Designing an antibody Fv against a Ras-associating domain

The site on this target poses a mixed chemical problem. Its strands display aromatic rings among positively charged side chains, and an adjoining loop is polar and acidic, so a binder must cover nonpolar surface while satisfying charges of both signs. The target is the Ras-associating domain of a Rap guanine nucleotide exchange factor from Caenorhabditis elegans.

Target sequence: PEHVLKIYRNDQTFKYLPVYKETSAQNVVQLALQEFNMTAEGSPEWSLCECTVTIDGVIKQRRLPPQMENLAERIALNSRYYLKNNSR

Starting Fv: VH: EVQLVQSGAEVKKPGESLKISCKGSGYSFTYEGDGWVRQMPGKGLEWMGIIYPPDSDIRYSPSFQGQVTISADKSISTAYLQWSSLKASDTAMYYCAREDVGDDGHGSFDYWGQGTLVTVSS VL: QSVLTQPPSVSGAPGQRVTISCTGSSSNIGSDTYVHWYQQLPGTAPKLLIYGNNQRPSGVPDRFSGSKSGTSASLAITGLQSEDEADYYCQSFDIILDTGVFGGGTKLTVL

Predicted complex (target, then binder):
């Protein structure tokens, strides 16, 4: 894989995922669940969120479209990708 | 077999620079954290900082921010701890340790180097 | 000094049970955090004893156990043996500092 993603959870733990440029957000969720030993969780119940801290200290979150690709190059400055449960 | 081998003991004078090393083997150095821990004579363990090699993410304890530099060379699986100007109060044992960010490790220091004793005296 | 608070010392007789506490705050010992324990025998590097609150690495006897409740964690040692005489440290990750933190250490004396 040519890219490495850093995927966080709310407790600020993270995993590095080797991925291809074409790897979709929904595939990253599946890979992240495996790396975090959460394989009993269903992938549709989870998503990636891009979380940004604004200059005012406000946390803004954006749920990524499942089909979005090239995530390592698309991440905004001052942002992190988080694995989030859709109902929480 | 996972191993962390540190460079040998150092005797230095105040004001001198120093760079000590920690070479990892038996695991994928690129995907695990390399942390540094100080233990002053007769004292407890102090978390100094850690480097995560894939993106060179370095975290320093507030007490050590600006006091030391942590770095790594992925091509030789080696992490470094360095001082630009040593003080007598830097006399201590320095350990490197692998942070297991993989399955079930939960960020623990599962393997430790043997330690590098640094003595700084005038 | 240390972010996590441990008693400076504990003692017990052979065969007895001792516990070592580790008290923090919600930023370092909370509901989704992990506490690890290390044993340091005299003159040696620390060794991982308990990870992930209550998991034992291969080779660590089951008389060592860990638990976490609220903002505190505990290491229990049953069937105390003379070779258990060592310093014990708890460690966690502080989500506000974004760094690891250690307890101050506890010297265990076997009487």
């Amino acid at each position: 894989p040519e890219h490495v993603l850093k995927i966080y959870r709310n407790d600020q733990t993270f995993k590095y995922l080797p991925v291809y440029k074409e790897t979709s957000a929904q595939n990253v969720v599946q890979l992240a669940l495996q790396e975090f030993n959460m394989t009993a969780e269903g992938s549709p119940e989870w998503s990636l969120c891009e979380c940004t801290v604004t200059i005012d200290g406000v946390i803004k979150q954006r749920r990524l479209p499942p089909q979005m690709e090239n995530l390592a190059e698309r991440i905004a400055l001052n942002s992190r990708y988080y694995l989030k449960n859709n109902s929480r | 077999e996972v191993q962390l081998v540190q460079s040998g003991a150092e005797v230095k004078k105040p004001g001198e620079s120093l760079k000590i090393s920690c070479k990892g083997s038996g695991y994928s150095f690129t995907y695990e954290g390399d942390g540094w821990v100080r233990q002053m004579p007769g004292k407890g363990l102090e978390w100094m900082g850690i480097i995560y090699p894939p993106d060179s993410d370095i975290r320093y304890s507030p007490s050590f921010q600006g006091q030391v530099t942590i770095s790594a060379d992925k091509s030789i699986s080696t992490a470094y701890l360095q001082w630009s100007s040593l003080k007598a109060s830097d006399t201590a044992m320095y350990y490197c340790a692998r942070e297991d960010v993989g399955d079930d490790g939960h960020g623990s220091f599962d393997y430790w180097g043997q330690g590098t004793l640094v003595t700084v005296s005038s | 000094q240390s972010v996590l608070t441990q008693p400076p010392s504990v003692s017990g007789a052979p065969g007895q049970r001792v516990t070592i506490s580790c008290t923090g705050s919600s930023s370092n010992i909370g509901s989704d955090t992990y506490v690890h324990w290390y044993q340091q025998l005299p003159g040696t590097a620390p060794k991982l004893l308990i990870y992930g609150n209550n998991q034992r690495p291969s080779g660590v006897p089951d008389r060592f156990s860990g638990s976490k409740s609220g903002t505190s964690a505990s290491l229990a040692i049953t069937g105390l043996q003379s070779e258990d005489e060592a310093d014990y440290y708890c460690q966690s990750f502080d989500i506000i500092l974004d760094t690891g933190v250690f307890g101050g250490g506890t010297k265990l004396t076997v009487l």

All structures and binding outcomes here are computed predictions, and none comes from an assay. Numbering runs sequentially along each chain, without an antibody numbering scheme. Binder residues carry VH or VL, and residues without that label belong to the target. Each round mutates the best design so far and is compared with it, and mutations carry forward only where stated.

1. The thing to know about VH Pro54Ile + VH Asp57Tyr + VL Asp98Lys is that it is predicted to weaken the interaction. Beforehand, the proline rests against Tyr16 and the aspartates form salt bridges with Lys6 and Arg80, respectively. Afterward, the binder cannot be placed reliably. Removing both acids and putting a lysine near Arg80 plausibly spoils the charge match.

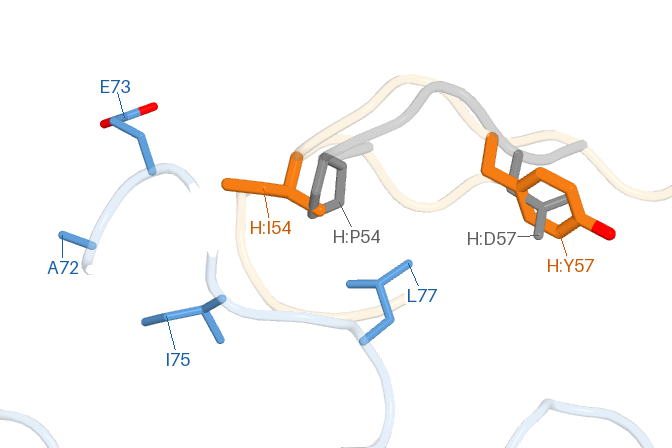
VH Pro54Ile + VH Asp57Tyr with target Ala72, Glu73, Ile75 and Leu77, the old binder laid onto the new pose, with old side chains gray, new ones orange and target residues blue. The close-ups each come from a single predicted structure, whose polar contacts are dashed; the discussion ignores those that don't recur across predictions.

2. The VH Val101Gly + VH Asp103Leu variant's affinity is estimated to be lower than that of the best design so far. The valine makes a backbone hydrogen bond to Lys15, which the aspartate only grazes. The variant has no dependable pose, perhaps because glycine makes CDR-H3 too flexible.

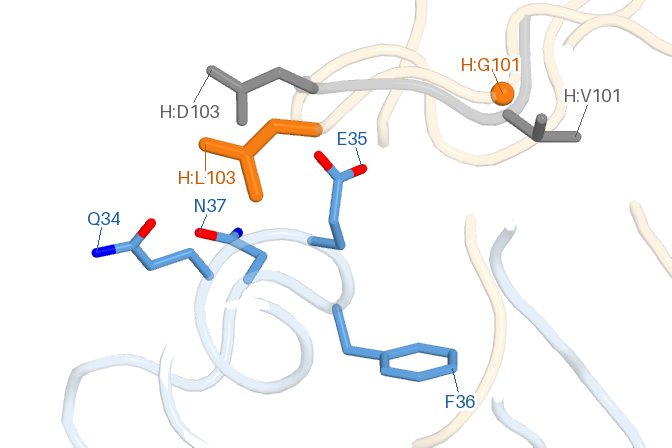
VH Val101Gly + VH Asp103Leu with target Gln34, Glu35, Phe36 and Asn37, the old binder laid onto the new pose.

3. VH Asp104Thr probably improves binding slightly in the model, and it is kept. The aspartate hydrogen-bonds to Asn37, whereas the neutral threonine hardly reaches it. These contacts do not explain the gain.

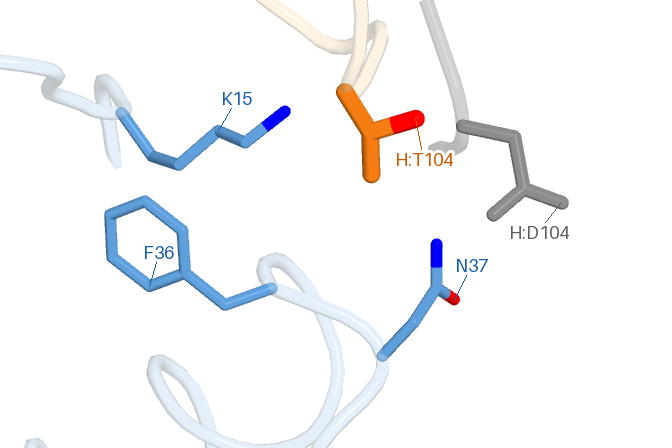
VH Asp104Thr with target Lys15, Phe36 and Asn37.

4. Grafting VH Val101Leu + VH Asp103Gly + VL Thr99Ala onto the best design so far leaves its predicted grip about the same. The leucine keeps the backbone bond to Lys15 and reaches Phe14 and Tyr16, while the glycine also bonds to Lys15 through backbone. Neither residue at VL 99 makes a lasting contact. Losses elsewhere, including the salt bridge from VL Asp98 to Arg80, may cancel the gains.

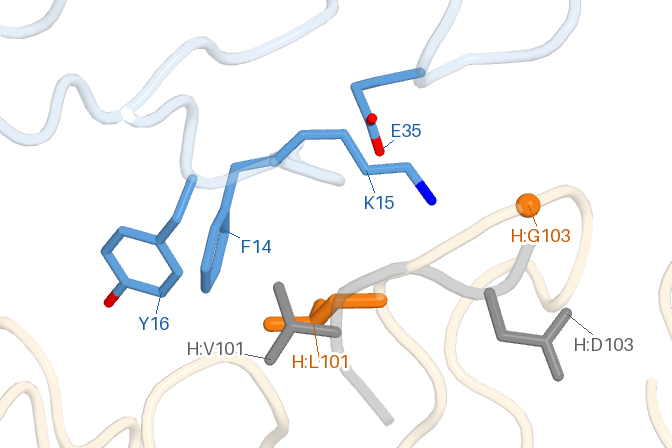
VH Val101Leu + VH Asp103Gly with target Phe14, Lys15, Tyr16 and Glu35.

5. VH His106Ser is expected to leave the interaction largely alone. Histidine lies against Thr13 and Phe14, and the smaller serine retains only Thr13. Elsewhere, VH Asp103 gains a salt bridge to Arg9 while VH Tyr31 leaves Val4 and Pro18, suggesting an even trade.

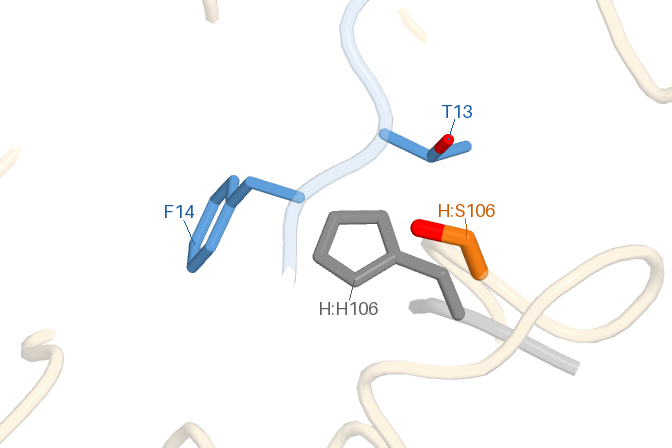
VH His106Ser with target Thr13 and Phe14.

6. The VH Tyr52Met + VH Gly102Gln variant's affinity is estimated to be far lower. The tyrosine sits against Phe14 and Tyr16, and the glycine makes a backbone hydrogen bond to Lys15. No convincing pose survives their replacement. Methionine lacks a flat ring and glutamine may crowd the loop, so either could be responsible.

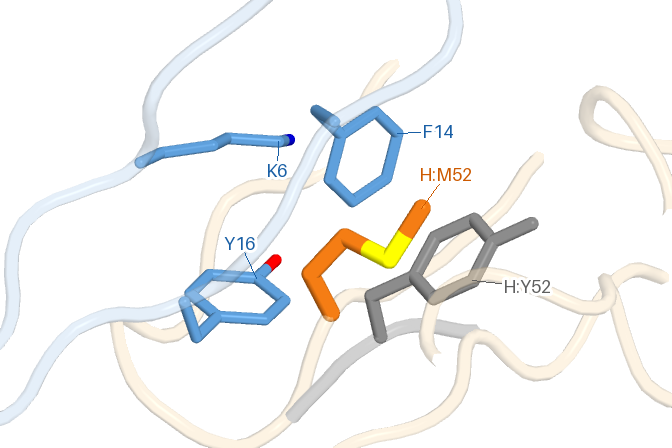
VH Tyr52Met with target Lys6, Phe14 and Tyr16.

7. VH Pro54Leu + VH Glu99Ala + VL Leu97Ser probably makes little difference to modelled binding. The new leucine adds Val4 to the proline's contact with Tyr16, and the other two positions have no steady contact before or after. VL Asp32 gains contacts with Asn10 and Asp11, but VH Tyr31 and VH Tyr52 lose some packing, which may offset the benefit.

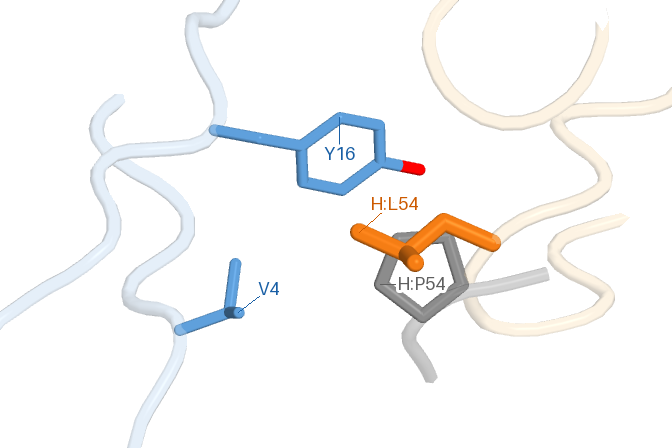
VH Pro54Leu with target Val4 and Tyr16.

8. Grafting VH Asp57Glu + VH Val101Leu onto the best design so far loosens its predicted grip. The original residues supply a salt bridge to Lys6 and a backbone bond to Lys15, and the variant's placement is uncertain. Since the leucine is tolerated in round 4, suspicion falls on glutamate, which keeps the charge but may be too long.

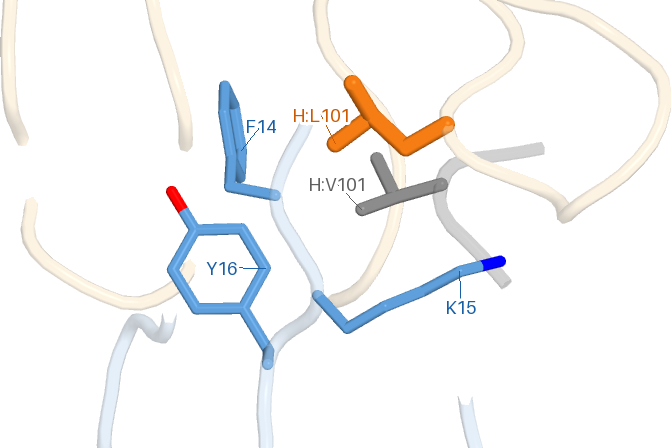
VH Val101Leu with target Phe14, Lys15 and Tyr16.

9. The point about VH Pro54His + VH His106Ser is that it leaves the computed interaction much as it is. The new histidine meets Tyr16 as proline does, while the serine gives up Thr13 and Phe14. VH Arg59 picks up Phe14, possibly helping to compensate as VH Tyr52 loses Tyr16.

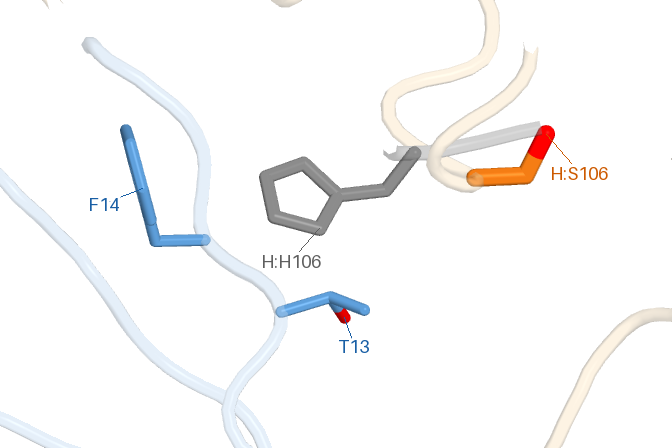
VH His106Ser with target Thr13 and Phe14.

10. The VH Gly107Arg + VL Tyr34His variant's affinity is estimated to be far higher, and both mutations are kept. Where glycine makes no steady contact, arginine hydrogen-bonds to the Gln12 backbone and lies along Thr13 and Phe14, as suits a long chain with a polar tip. The tyrosine only brushes Arg9, whereas histidine presses against Asp11 and hydrogen-bonds to it. VL Thr33 and VL Phe93 also meet Gln12. Engaging this polar stretch probably explains the gain, though the credit cannot be divided here.

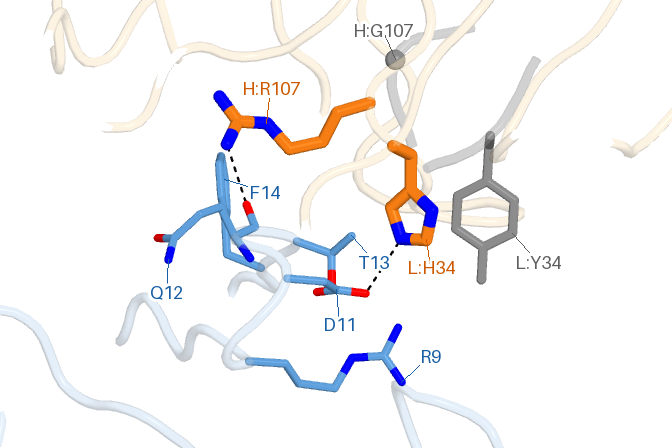
VH Gly107Arg + VL Tyr34His with target Arg9, Asp11, Gln12, Thr13 and Phe14.

11. VH Pro54Phe + VH Arg107Asn + VL Asp32Tyr is predicted to impair binding severely. Phenylalanine adds Val4 to the Tyr16 contact, but asparagine exchanges the arginine's contacts for a hydrogen bond to Lys15. The tyrosine leaves Asp11 for Arg9 and Trp46. The pose shifts, possibly because the hold on Asp11 through Phe14 is disturbed.

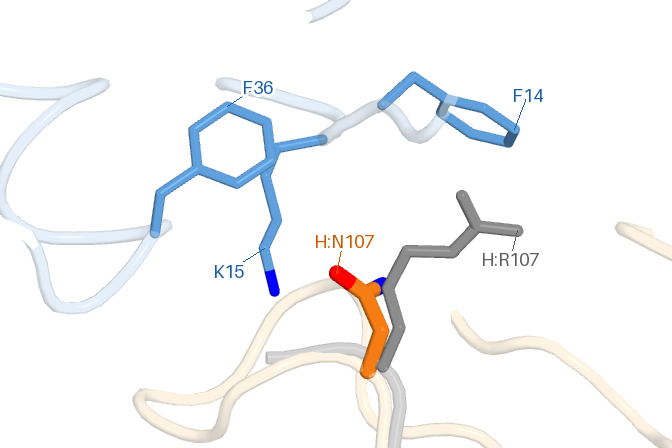
VH Arg107Asn with target Phe14, Lys15 and Phe36, the old binder laid onto the new pose.

12. Grafting VH Pro54Phe + VL His34Tyr onto the best design so far greatly loosens its modelled grip. The restored tyrosine forfeits the Asp11 hydrogen bond and merely skims Arg9. Phenylalanine reaches Val4 as well as Tyr16, but VH Tyr52 and VH Asp55 lose their packing against Tyr16. Both the missing bond and the bulky ring may contribute.

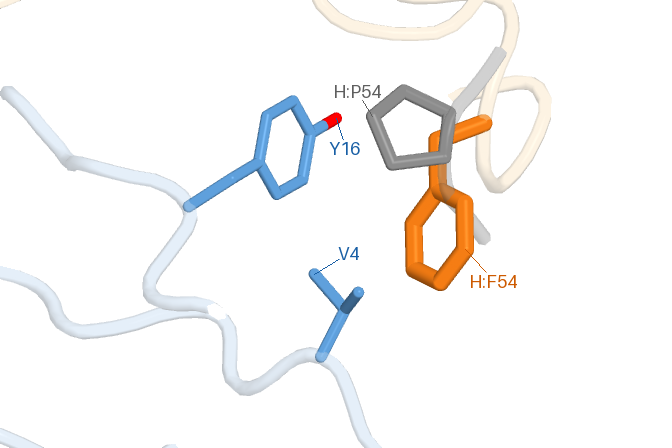
VH Pro54Phe with target Val4 and Tyr16.

13. The thing to know about VH Tyr52Ser + VH Pro54Ile + VL Asp98Thr is that it sharply weakens the predicted interaction. The original residues cover Phe14 and Tyr16 and pair with Arg80, and no trustworthy pose emerges without them. Serine probably cannot fill the space of a ring, and threonine cannot form a salt bridge.

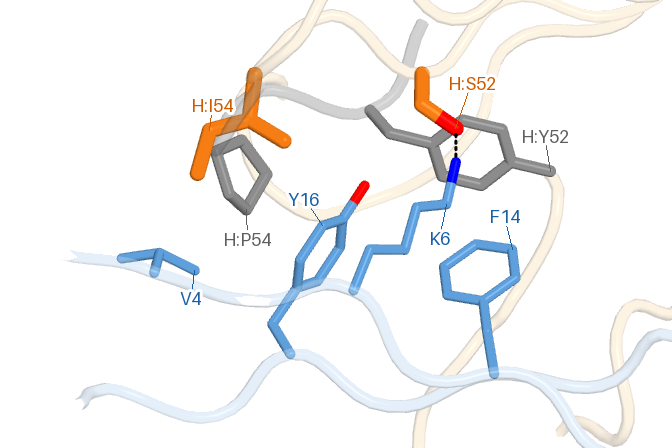
VH Tyr52Ser + VH Pro54Ile with target Val4, Lys6, Phe14 and Tyr16.

14. The VH Arg107Asn variant's affinity is estimated to be lower. The shorter asparagine only skirts Asp11, Gln12 and Thr13, losing the bond to the Gln12 backbone and the packing along Thr13 and Phe14. VH Gly102 and VH Asp103 also lose their backbone bonds to Lys15. This single mutation shows that the arginine matters in its own right, perhaps partly by steadying CDR-H3.

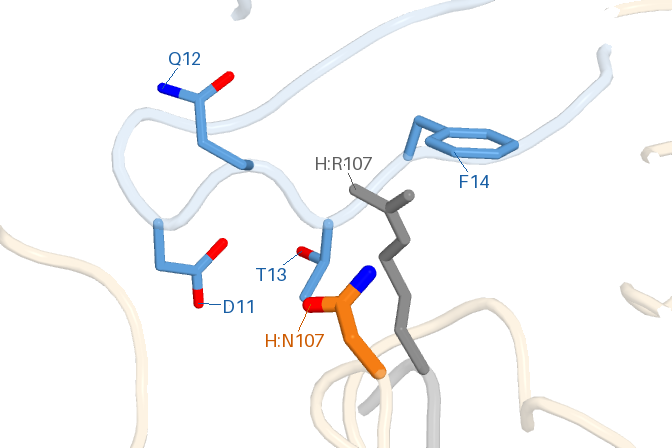
VH Arg107Asn with target Asp11, Gln12, Thr13 and Phe14.

15. VH Gly105Tyr + VL Thr33Ala probably impairs binding in the model. Glycine lightly touches Thr13 and Lys15, and tyrosine finds no stable partner. Alanine keeps only a trace of the threonine's contact with Gln12. VH Asp103 gains a salt bridge to Arg9, apparently too little to compensate as VH Tyr31 and VH Tyr52 leave Tyr16.

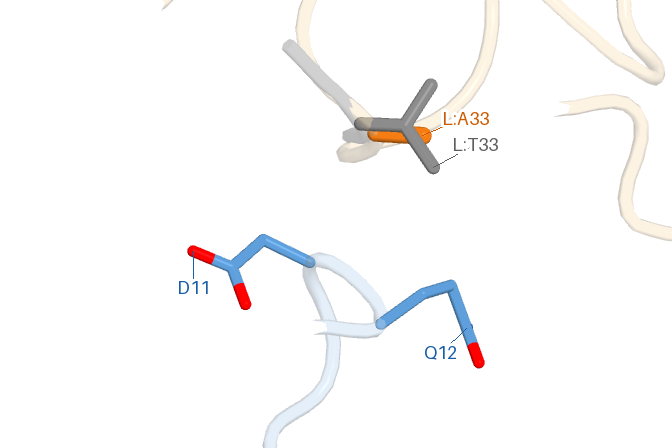
VL Thr33Ala with target Asp11 and Gln12.

16. Grafting VH Asp103Trp onto the best design so far leaves its expected grip essentially unchanged. The aspartate's backbone hydrogen bond to Lys15 gives way to a glancing contact. That bond seems dispensable, and the large ring finds nothing to cover.

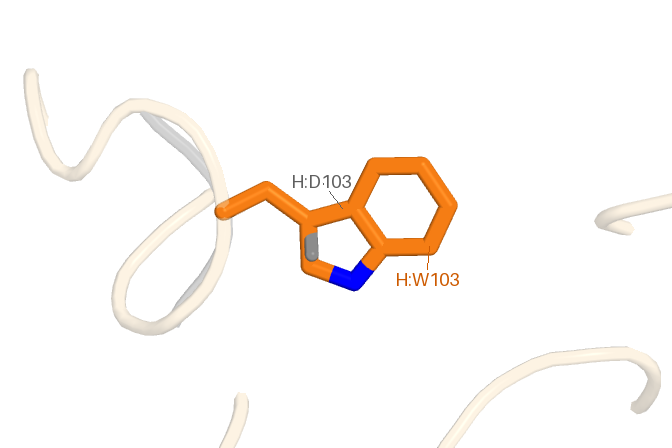
VH Asp103Trp, with no target residue close enough to be drawn.

17. VH Pro54Val + VH His106Ser + VL Phe93Leu is predicted to strengthen the interaction slightly, and all three are kept. Valine retains Tyr16 and adds Val4. Serine, like the histidine, scarcely meets Thr13, and leucine preserves the contact with Gln12. VH Val101 also gains Tyr16. Better nonpolar packing is a plausible cause, but no single mutation can be credited.

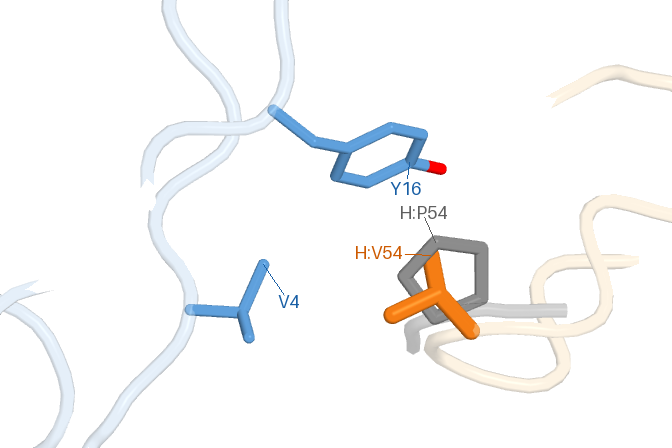
VH Pro54Val with target Val4 and Tyr16.

18. The VH Arg59Tyr + VL Leu93Gln variant's affinity is estimated to be slightly lower. Tyrosine removes a positive charge near Lys6 and Arg80 and hydrogen-bonds to Lys6, which looks favorable. However, VH Asp55 loses its salt bridge to Lys6, the glutamine lets go of Gln12, and VH Val101 leaves Tyr16. These losses may outweigh the relief from repulsion.

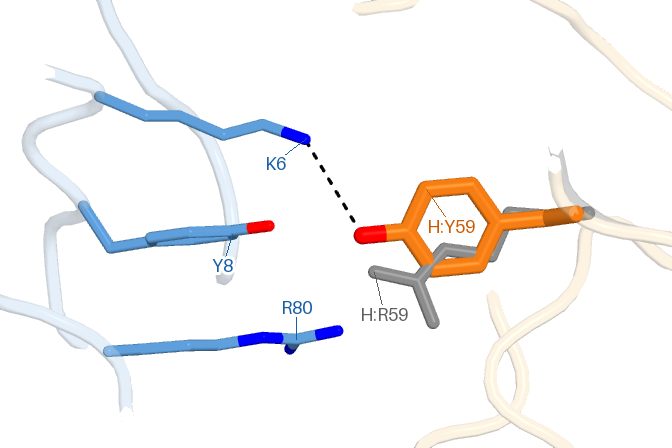
VH Arg59Tyr with target Lys6, Tyr8 and Arg80.

The best design overall comes from round 17 and carries VH Pro54Val + VH Asp104Thr + VH His106Ser + VH Gly107Arg + VL Tyr34His + VL Phe93Leu. It is predicted to bind far better than the starting Fv, and its interface is modelled with confidence.

Final Fv: VH: EVQLVQSGAEVKKPGESLKISCKGSGYSFTYEGDGWVRQMPGKGLEWMGIIYPVDSDIRYSPSFQGQVTISADKSISTAYLQWSSLKASDTAMYYCAREDVGDTGSRSFDYWGQGTLVTVSS VL: QSVLTQPPSVSGAPGQRVTISCTGSSSNIGSDTHVHWYQQLPGTAPKLLIYGNNQRPSGVPDRFSGSKSGTSASLAITGLQSEDEADYYCQSLDIILDTGVFGGGTKLTVL

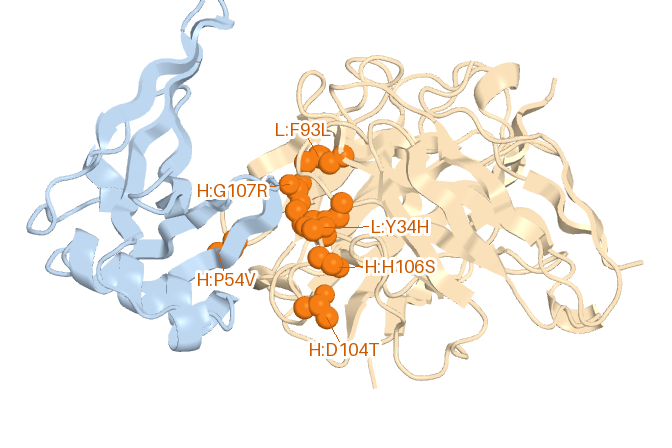
The whole final complex, with the target pale blue, the binder pale orange and side chains that differ from the start as orange spheres.

The predictions favor a binder that serves each part of the site. Around Phe14 and Tyr16, they favor an aromatic ring at VH 52, supported by VH Tyr31 and nonpolar side chains such as valine at VH 54 and VH 101. The basic residues are matched by aspartates, at VH 55 and VH 57 for Lys6 and at VL 98 for Arg80, while VH 101 to 103 hold Lys15 through backbone hydrogen bonds. From Asp11 to Phe14, the preferred partners are a long arginine at VH 107 and a hydrogen-bonding histidine at VL 34, with VL Thr33 and VL Leu93 against Gln12.

The clearest change to avoid is shortening VH Arg107 to asparagine. On the less direct evidence of combined mutations, the predictions also disfavor removing the ring at VH 52, replacing VH Asp57 or VL Asp98, putting phenylalanine at VH 54, and enlarging VH Gly102 or VH Gly105.